# Reading a nanobody interface on a Blautia gp53-like domain

The target is a Blautia protein annotated as containing a putative tail fiber gp53-like C-terminal domain, and the sequence here may be just one domain of it. The binder is a nanobody of 115 residues.

Target sequence: MAIQTGRVTITPKPNEPTMKKVTFPKPFKSQPGVVMTVISSVPGTNVLGIGTSNNTKDGFEAYVTRINDTETIMVWVAIGPM

Starting nanobody: QVQLQESGGGLVQPGGSLRLSCAASGSSFSDYWMGWYRQPPGKQREWVATITTNGREMYADSVKGRFAISRDNAKNTVYLQMNDLKPEDTAVYYCNAREDDDRSWGQGTQVTVSS

Predicted complex (target, then binder):
Amino acid sequence: MAIQTGRVTITPKPNEPTMKKVTFPKPFKSQPGVVMTVISSVPGTNVLGIGTSNNTKDGFEAYVTRINDTETIMVWVAIGPM
Amino acid sequence: QVQLQESGGGLVQPGGSLRLSCAASGSSFSDYWMGWYRQPPGKQREWVATITTNGREMYADSVKGRFAISRDNAKNTVYLQMNDLKPEDTAVYYCNAREDDDRSWGQGTQVTVSS
């Protein structure tokens, strides 16, 4: 099992999910597990949600929903076979 | 480059239903998050619903339980089923395709909910 990590920065559009594709520095052999959380900005009451979608061996789609347009930095960790 | 064309709008009474369609042409439809937005008279465009590349649905609170988004990647089409329509749902409805910061918009279709 290998670990890759990184950051993704999204400037949200208010009150809708805003996404950004993340490509892993090196592809896994198969779909990894991915966890992600907010590390900057003012999380609290202004962040309605974060998530990942379409997790594959090559990357995933990160997204955040906020009530404002505050730039949001998230850290992710992916774990899978290489 | 994707081009989008909405259809299915019209005049309907409160409590009625409409189904909007959005046909996409051009490049890889299956790579996009597809969405519906609406612009009520005299207001800014607002998000309604999104369907991700792998089919996860997300809705604005104002339409949850009443609207359903779906996609058919074989037909390059996204749909919005609108049930229990209310006067506040009156708007021009826009289809949207996006990948990262790139957004493509349709021309819009008018939905009017009135007695």
């Amino acid at each position: 099992m290998a670990i890759q990590t990184g950051r993704v920065t999204i400037t949200p559009k208010p009150n809708e999910p805003t996404m950004k594709k993340v490509t892993f520095p090196k592809p896994f052999k198969s779909q990894p597990g991915v966890v992600m959380t907010v590390i900057s900005s003012v999380p609290g009451t202004n962040v309605l949600g974060i998530g990942t979608s379409n997790n594959t061996k090559d990357g995933f789609e990160a997204y955040v929903t906020r009530i404002n347009d505050t730039e949001t930095i998230m850290v992710w960790v992916a774990i899978g076979p290489m | 480059q994707v081009q989008l064309q909405e259809s299915g709008g019209g005049l309907v009474q409160p409590g009625g239903s409409l189904r909007l369609s959005c046909a996409a042409s051009g490049s890889s439809f299956s790579d996009y998050w597809m969405g519906w937005y609406r612009q009520p008279p005299g207001k800014q465009r607002e998000w309604v619903a999104t369907i991700t590349t792998n089919g996860r649905e997300m809705y604005a609170d104002s339409v949850k339980g009443r609207f359903a988004i779906s996609r058919d990647n074989a037909k390059n089409t996204v749909y919005l089923q609108m049930n229990d329509l209310k006067p506040e749902d009156t708007a021009v409805y826009y289809c949207n395709a996006r990948e990262d910061d790139d957004r493509s918009w349709g021309q819009g279709t008018q939905v009017t909910v009135s007695s």

Residues are numbered sequentially along each chain, not by an antibody scheme. Every structure and binding outcome here is computed; none is measured.

The site has two neighbouring parts. One runs from a target loop bearing K13, E16 and P17 into the strand T18 to K21. The other comprises target S53, N54, E61 and Y63. At the outset, the nanobody's framework residues Y37 and W47 meet the loop, and its CDR3 reaches along the loop and strand. CDR2 lies mainly against the second part, while W33 of CDR1 spans both. Each trial mutates the running best, initially the starting design.

## Trial 1: R98K+D100V

Per the model, R98K+D100V probably impairs recognition of the target severely. In CDR3, R98 forms a salt bridge with target E16 and a hydrogen bond to the P17 backbone, while D100 bonds to the backbone of target K21. Lysine keeps the charge with fewer hydrogen-bond donors, and valine has no polar side-chain atoms. The variant cannot be placed reliably, and neither mutation can be blamed alone.

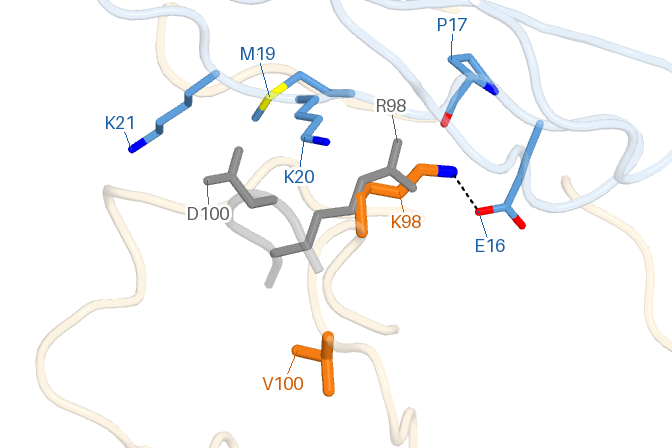
R98K+D100V near target E16, P17 and M19 to K21, with old side chains gray, new ones orange and target residues blue. These views use one predicted model apiece and draw its polar contacts as dashes; some don't hold up in repeat predictions, and the text doesn't count them.

## Trial 2: T50Y

For the T50Y variant, the predicted affinity improves. Threonine at this CDR2 position only grazes target P17, whereas tyrosine rests against it. Aromatic rings pair well with proline, so the larger side chain plausibly fills unused space. Elsewhere, binder D31 gains a backbone hydrogen bond to target K21, R98 meets target T18, and D100 shifts its packing from K21 to K20. T50Y is carried forward.

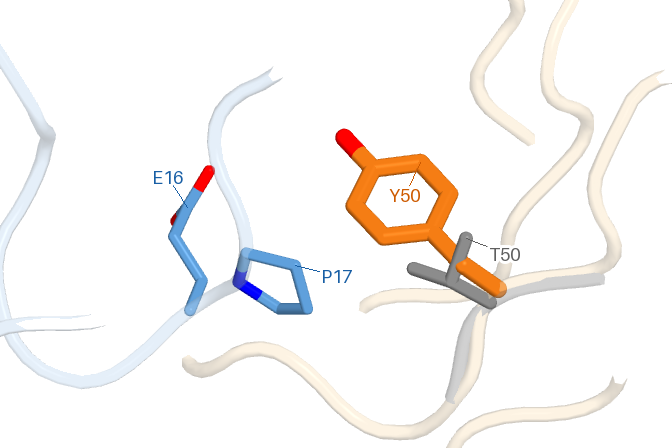
T50Y beside target E16 and P17.

## Trial 3: W33Y+T53S

W33Y+T53S is expected to make the nanobody bind far worse. Binder W33 covers target M19, E61 and Y63 and hydrogen-bonds to E61. Binder T53 also lies against E61, bonding to it and to target N54. Both replacements can still donate hydrogen bonds, but both are smaller, so lost packing is a possible cause. No dependable pose emerges to show which matters.

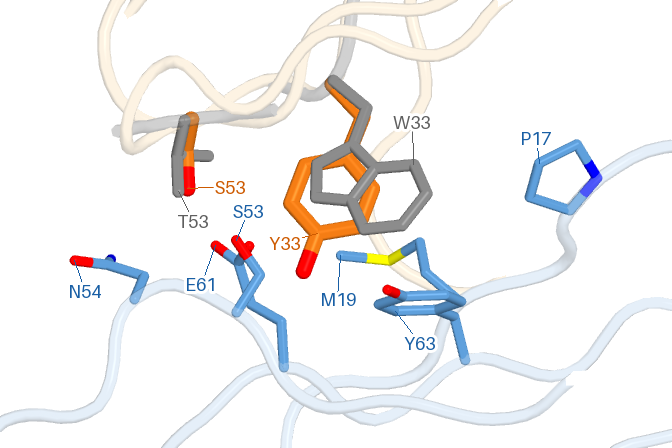
W33Y+T53S laid onto the earlier design's pose, with target P17, M19, S53, N54, E61 and Y63.

## Trial 4: N54D

Set against the running best, the N54D variant is modelled as a stronger binder. The original CDR2 asparagine hydrogen-bonds to target S53 and touches target N54. Aspartate nestles against both and bonds to the N54 backbone, a natural role for a short hydrogen-bond acceptor. This apparently outweighs having the like charge of target E61 nearby and losing a bond from binder T52 to target S53. N54D joins the running best.

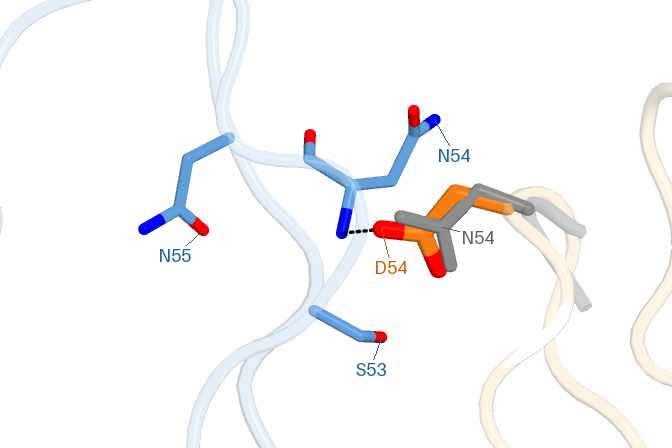
N54D beside target S53, N54 and N55.

## Trial 5: D54L

Predicted affinity following D54L turns out much lower. Leucine is branched like aspartate and removes the charge near target E61, but its side chain cannot hydrogen-bond to the target N54 backbone. The model finds no convincing arrangement for this variant, so a need for a polar group here is an inference.

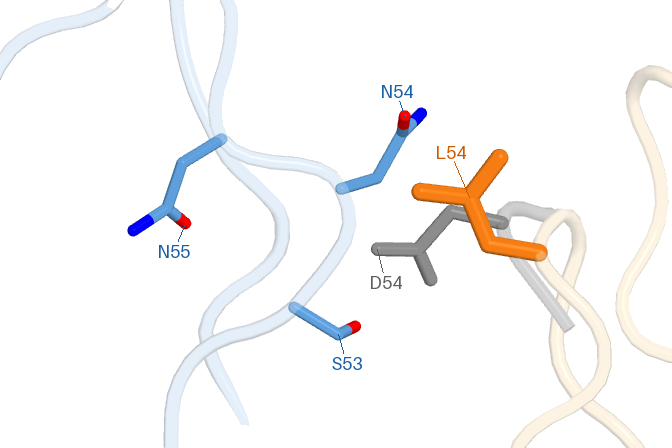
D54L with target S53, N54 and N55.

## Trial 6: T53F+D100S

T53F+D100S brings a predicted loss of affinity. Phenylalanine gives up threonine's hydrogen bonds to target N54 and E61 and merely brushes N54. Serine keeps the bond to the target K21 backbone but loses contact with K20. Binder D31 trades its backbone bond for a salt bridge with K21, and binder R56 reaches target Y63, without rescuing the design. Either mutation could contribute to the loss.

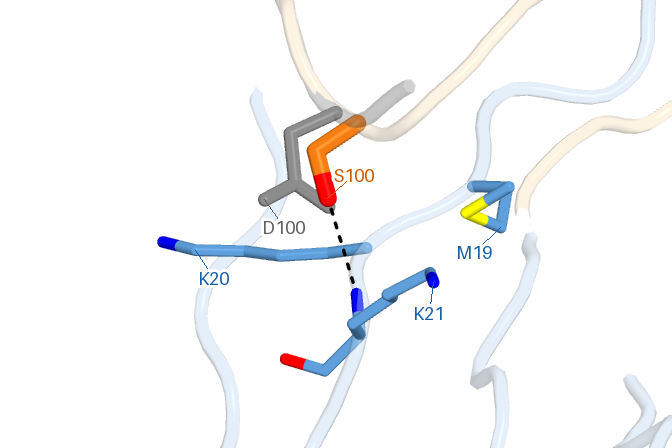
D100S beside target M19, K20 and K21.

## Trial 7: D54E

Per the model, D54E probably weakens recognition of the target greatly. Glutamate still lies against target S53 and N54 and bonds to the N54 backbone, and its charge is no longer close to E61. These contacts do not explain the drop. The extra methylene may be hard to accommodate, but that is conjecture.

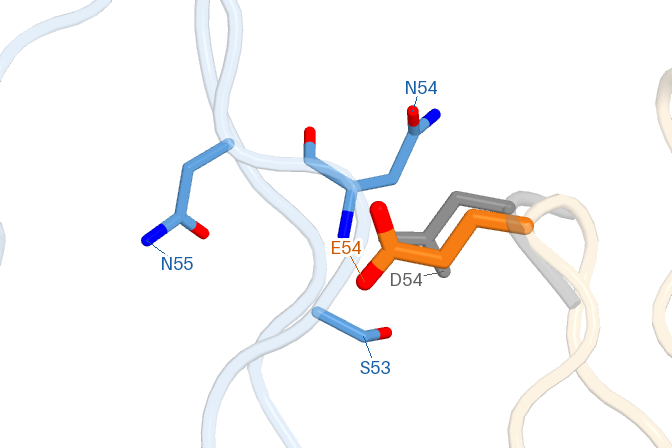
D54E next to target S53, N54 and N55.

## Trial 8: M58D

For the M58D variant, computed affinity declines steeply. This CDR2 methionine lies against target P17 and Y63, where a flexible, nonpolar chain can mould itself to both rings. Aspartate is shorter and costly to strip of water, which probably suits that surface poorly. The variant has no trustworthy pose in which to check this.

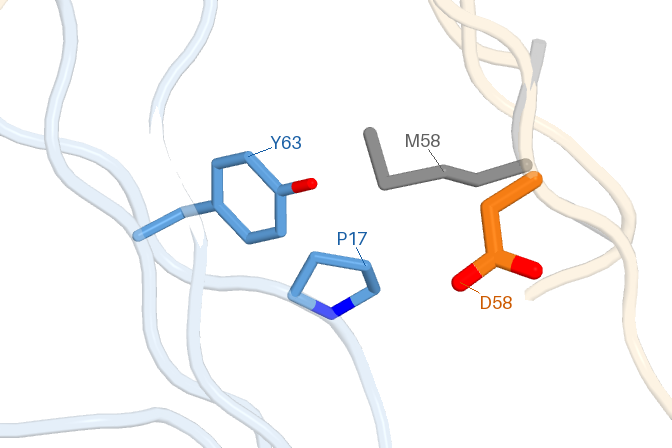
M58D laid onto the earlier design's pose, with target P17 and Y63.

## Trial 9: T53Y

T53Y is predicted to make the nanobody bind worse. Like phenylalanine before it, tyrosine hardly reaches target N54 and loses the hydrogen bonds to N54 and E61, despite having a hydroxyl. Binder D31 again pairs with target K21, and R56 with target Y63. This single mutation shows that an aromatic ring here can do harm on its own, presumably because it cannot put a hydroxyl where threonine does.

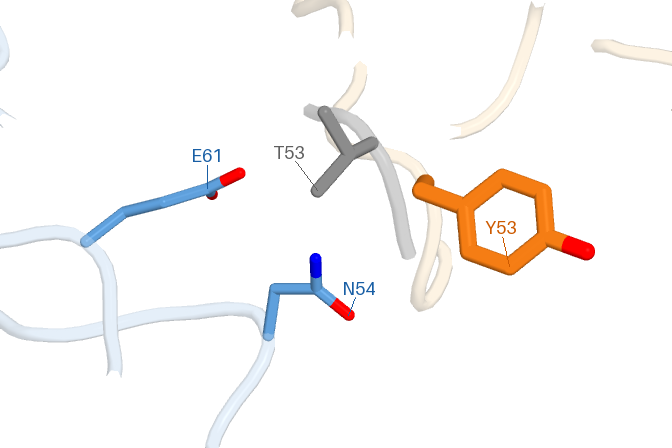
T53Y with target N54 and E61.

## Trial 10: D100M

Compared with the running best, the D100M variant is a far weaker binder in the model. Methionine leans on target K21 but gives up aspartate's bond to that residue's backbone and its contact with K20. Binder D31 and E99 also lose contacts with K21, and T53 loses its packing against target E61. Removing a polar anchor seems to loosen the interface well beyond CDR3.

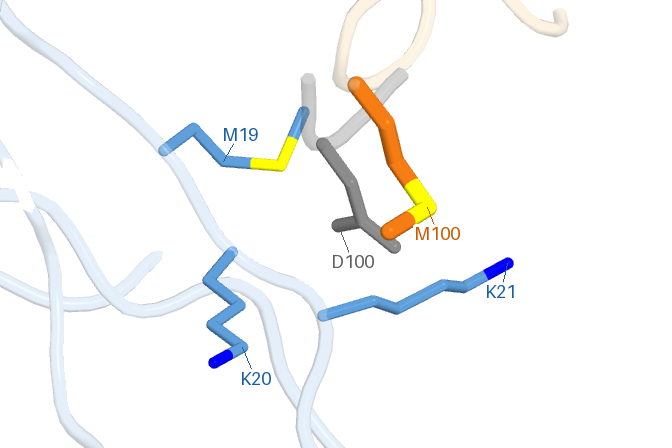
D100M beside target M19, K20 and K21.

## Trial 11: Y50H

Modelled affinity following Y50H turns out far lower. Histidine only skims target E16 and P17, where tyrosine sits firmly against the proline, and binder R98 loses contact with target M19. Taken with the original threonine, this suggests that position 50 needs tyrosine's reach and breadth, which a smaller, more polar ring does not supply.

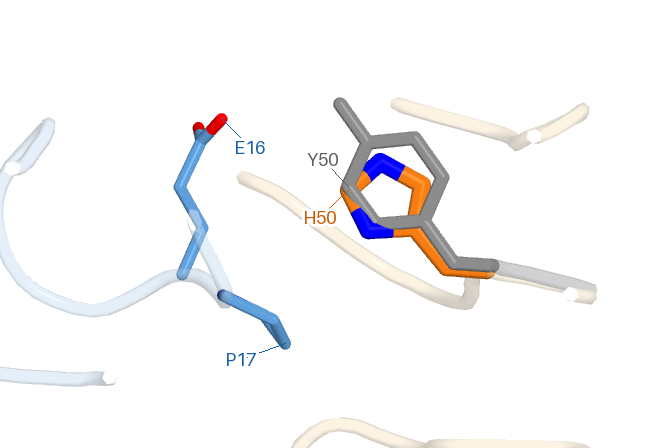
Y50H near target E16 and P17.

## Trial 12: W33Y+T53R

W33Y+T53R gives a large predicted loss. Arginine at 53 could in principle pair with target E61, but it is much longer than the threonine bonded there, and tyrosine at 33 offers less surface to target M19 and Y63. The complex is too uncertain to interpret. The shared mutation with trial 3 makes W33Y a suspect, although it is not isolated.

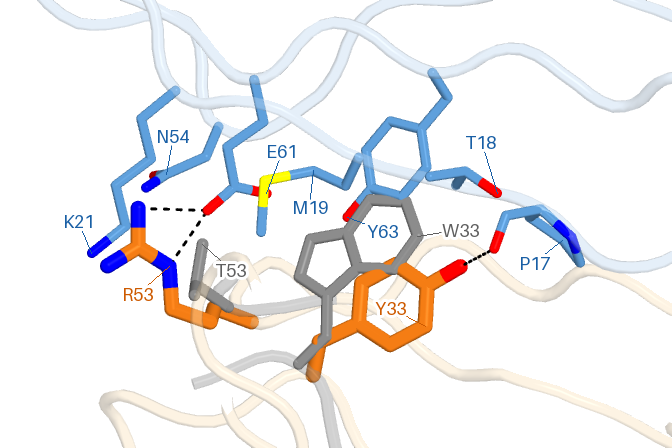
W33Y+T53R with target P17 to M19, K21, N54, E61 and Y63.

## Trial 13: W33H+R98F

Per the model, W33H+R98F probably damages recognition severely. Histidine shrinks the ring lying across target M19, E61 and Y63. Phenylalanine might preserve arginine's packing against target T18 and M19, but cannot form its salt bridge with E16. With no reliable placement, the two effects remain entangled.

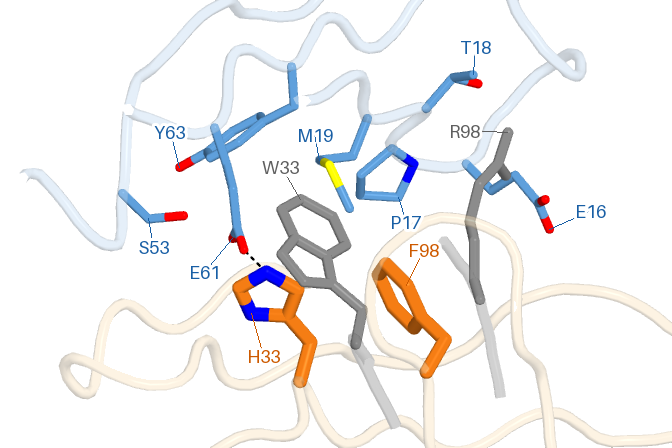
W33H+R98F with target E16 to M19, S53, E61 and Y63.

## Trial 14: R98Q+D100N

For the R98Q+D100N variant, the expected affinity improves. Q98 gives up the salt bridge with target E16, but stays against T18 and M19 and hydrogen-bonds to the backbones of P17 and M19. N100 retains aspartate's contacts with target K20 and K21 and adds a backbone-to-backbone bond with M19. Binder D101 also pairs its backbone with M19 and gains a salt bridge with K20, while R103 settles against target K13.

Amides both donate and accept hydrogen bonds, which plausibly helps CDR3 lie along the target's strand. The credit belongs to the pair, and both mutations are carried forward.

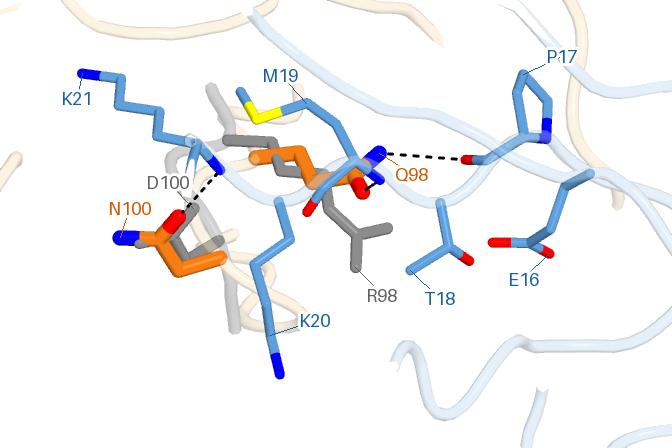
R98Q+D100N along target E16 to K21.

## Trial 15: D54L

D54L, now combined with the altered CDR3, is again predicted to make the nanobody bind far worse. This time there is a pose to inspect: leucine touches target N54 but loses the bond to its backbone and the contact with S53. That supports the idea that nonpolar contact cannot replace aspartate's polar fit.

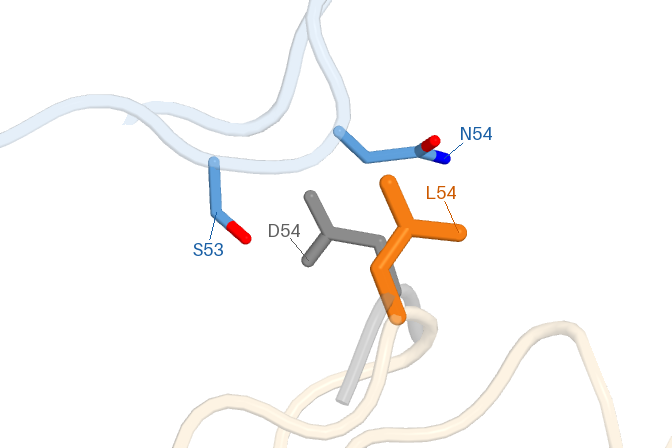
D54L beside target S53 and N54.

## Trial 16: R103Y

The R103Y variant, set against the running best, is a weaker binder by prediction. This CDR3 arginine touches target K13, forms a salt bridge with E16, and hydrogen-bonds to T18 and the P17 backbone. Tyrosine keeps only the K13 contact. Binder N100 also loses its backbone pairing with target M19, and D101 its salt bridge with K20, suggesting that arginine helps hold CDR3 in place.

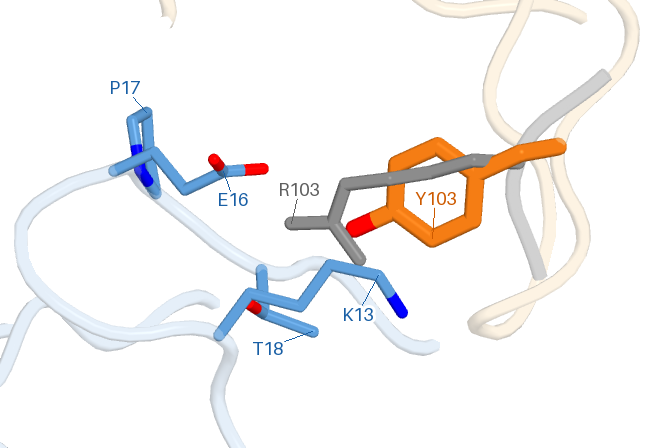
R103Y with target K13, E16, P17 and T18.

## Trial 17: D101Q

Computed affinity following D101Q turns out higher. Glutamine surrenders the salt bridge with target K20 but keeps the backbone pairing with M19. It lies against target I10, T18 and K20 and hydrogen-bonds to the T11 backbone, extending the interface to another stretch of the target. The longer, neutral side chain apparently gains more than the charge provided, even though binder N100 loses its backbone bond with M19. D101Q is kept.

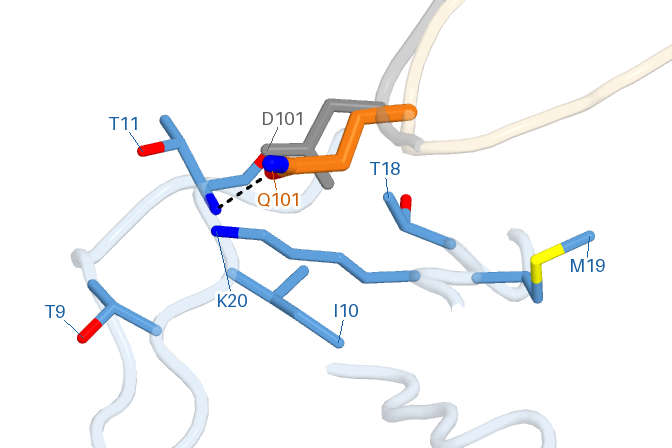
D101Q among target T9 to T11 and T18 to K20.

## Trial 18: N100Y

N100Y leads to a predicted loss of affinity. Asparagine touches target K21 and bonds to its backbone. Tyrosine instead takes up the contacts characteristic of Q101, with target I10, T11, T18, M19 and K20. Q101 loses I10, Q98 loses its packing against M19, and binder E99 exchanges its K21 salt bridge for a bond to that residue's backbone. CDR3 appears to slip along the strand, so the new contacts come at the expense of existing ones.

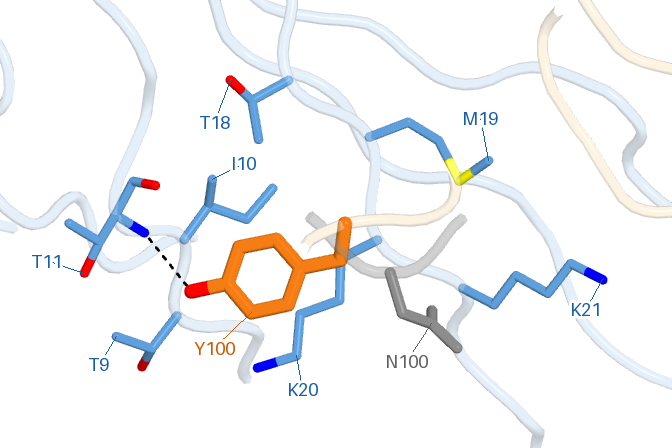
N100Y with target T9 to T11 and T18 to K21.

## The resulting design

The overall best is the design from trial 17, carrying T50Y+N54D+R98Q+D100N+D101Q. It is predicted to bind far better than the starting nanobody, and its interface is modelled with confidence.

Final nanobody: QVQLQESGGGLVQPGGSLRLSCAASGSSFSDYWMGWYRQPPGKQREWVAYITTDGREMYADSVKGRFAISRDNAKNTVYLQMNDLKPEDTAVYYCNAQENQDRSWGQGTQVTVSS

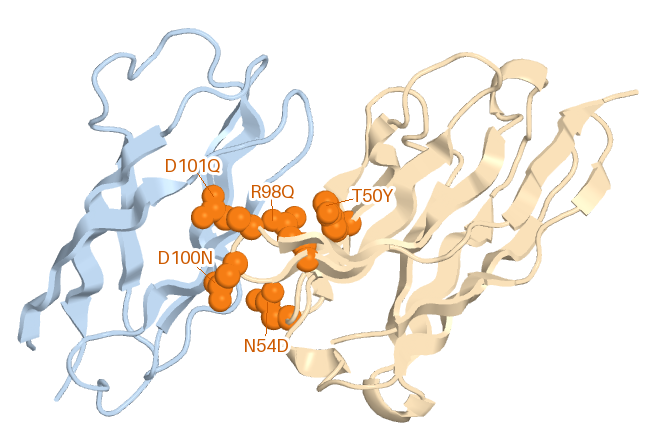
The whole final complex, with the target pale blue, the binder pale orange and side chains that differ from the start as orange spheres.

## What this target wants from a binder

The predictions favor broad aromatic and nonpolar cover over target P17, M19 and Y63, supplied by binder W33, W47, Y50 and M58. Tyrosine outperforms threonine and histidine at 50, and aspartate is a poor substitute at 58. W33 seems worth keeping, although it is only ever changed alongside another residue. Framework Y37 and W47 meet target E16 but are untested.

Near target S53, N54 and E61, the predictions favor short polar side chains: threonine at binder 53 and aspartate at 54. Avoid aromatic rings at 53, and leucine or even the chemically similar glutamate at 54.

Along CDR3, they favor amides that hydrogen-bond to the target's backbone: Q98 and N100, tested as a pair, and Q101 reaching toward target I10 and T11. Avoid methionine or tyrosine at 100. The preferred design retains salt bridges from binder R103 to target E16 and from the untested E99 to target K21, and tyrosine does not replace R103. At 98 and 101, however, it gives up salt bridges for neutral side chains that fit closely against the target's strand.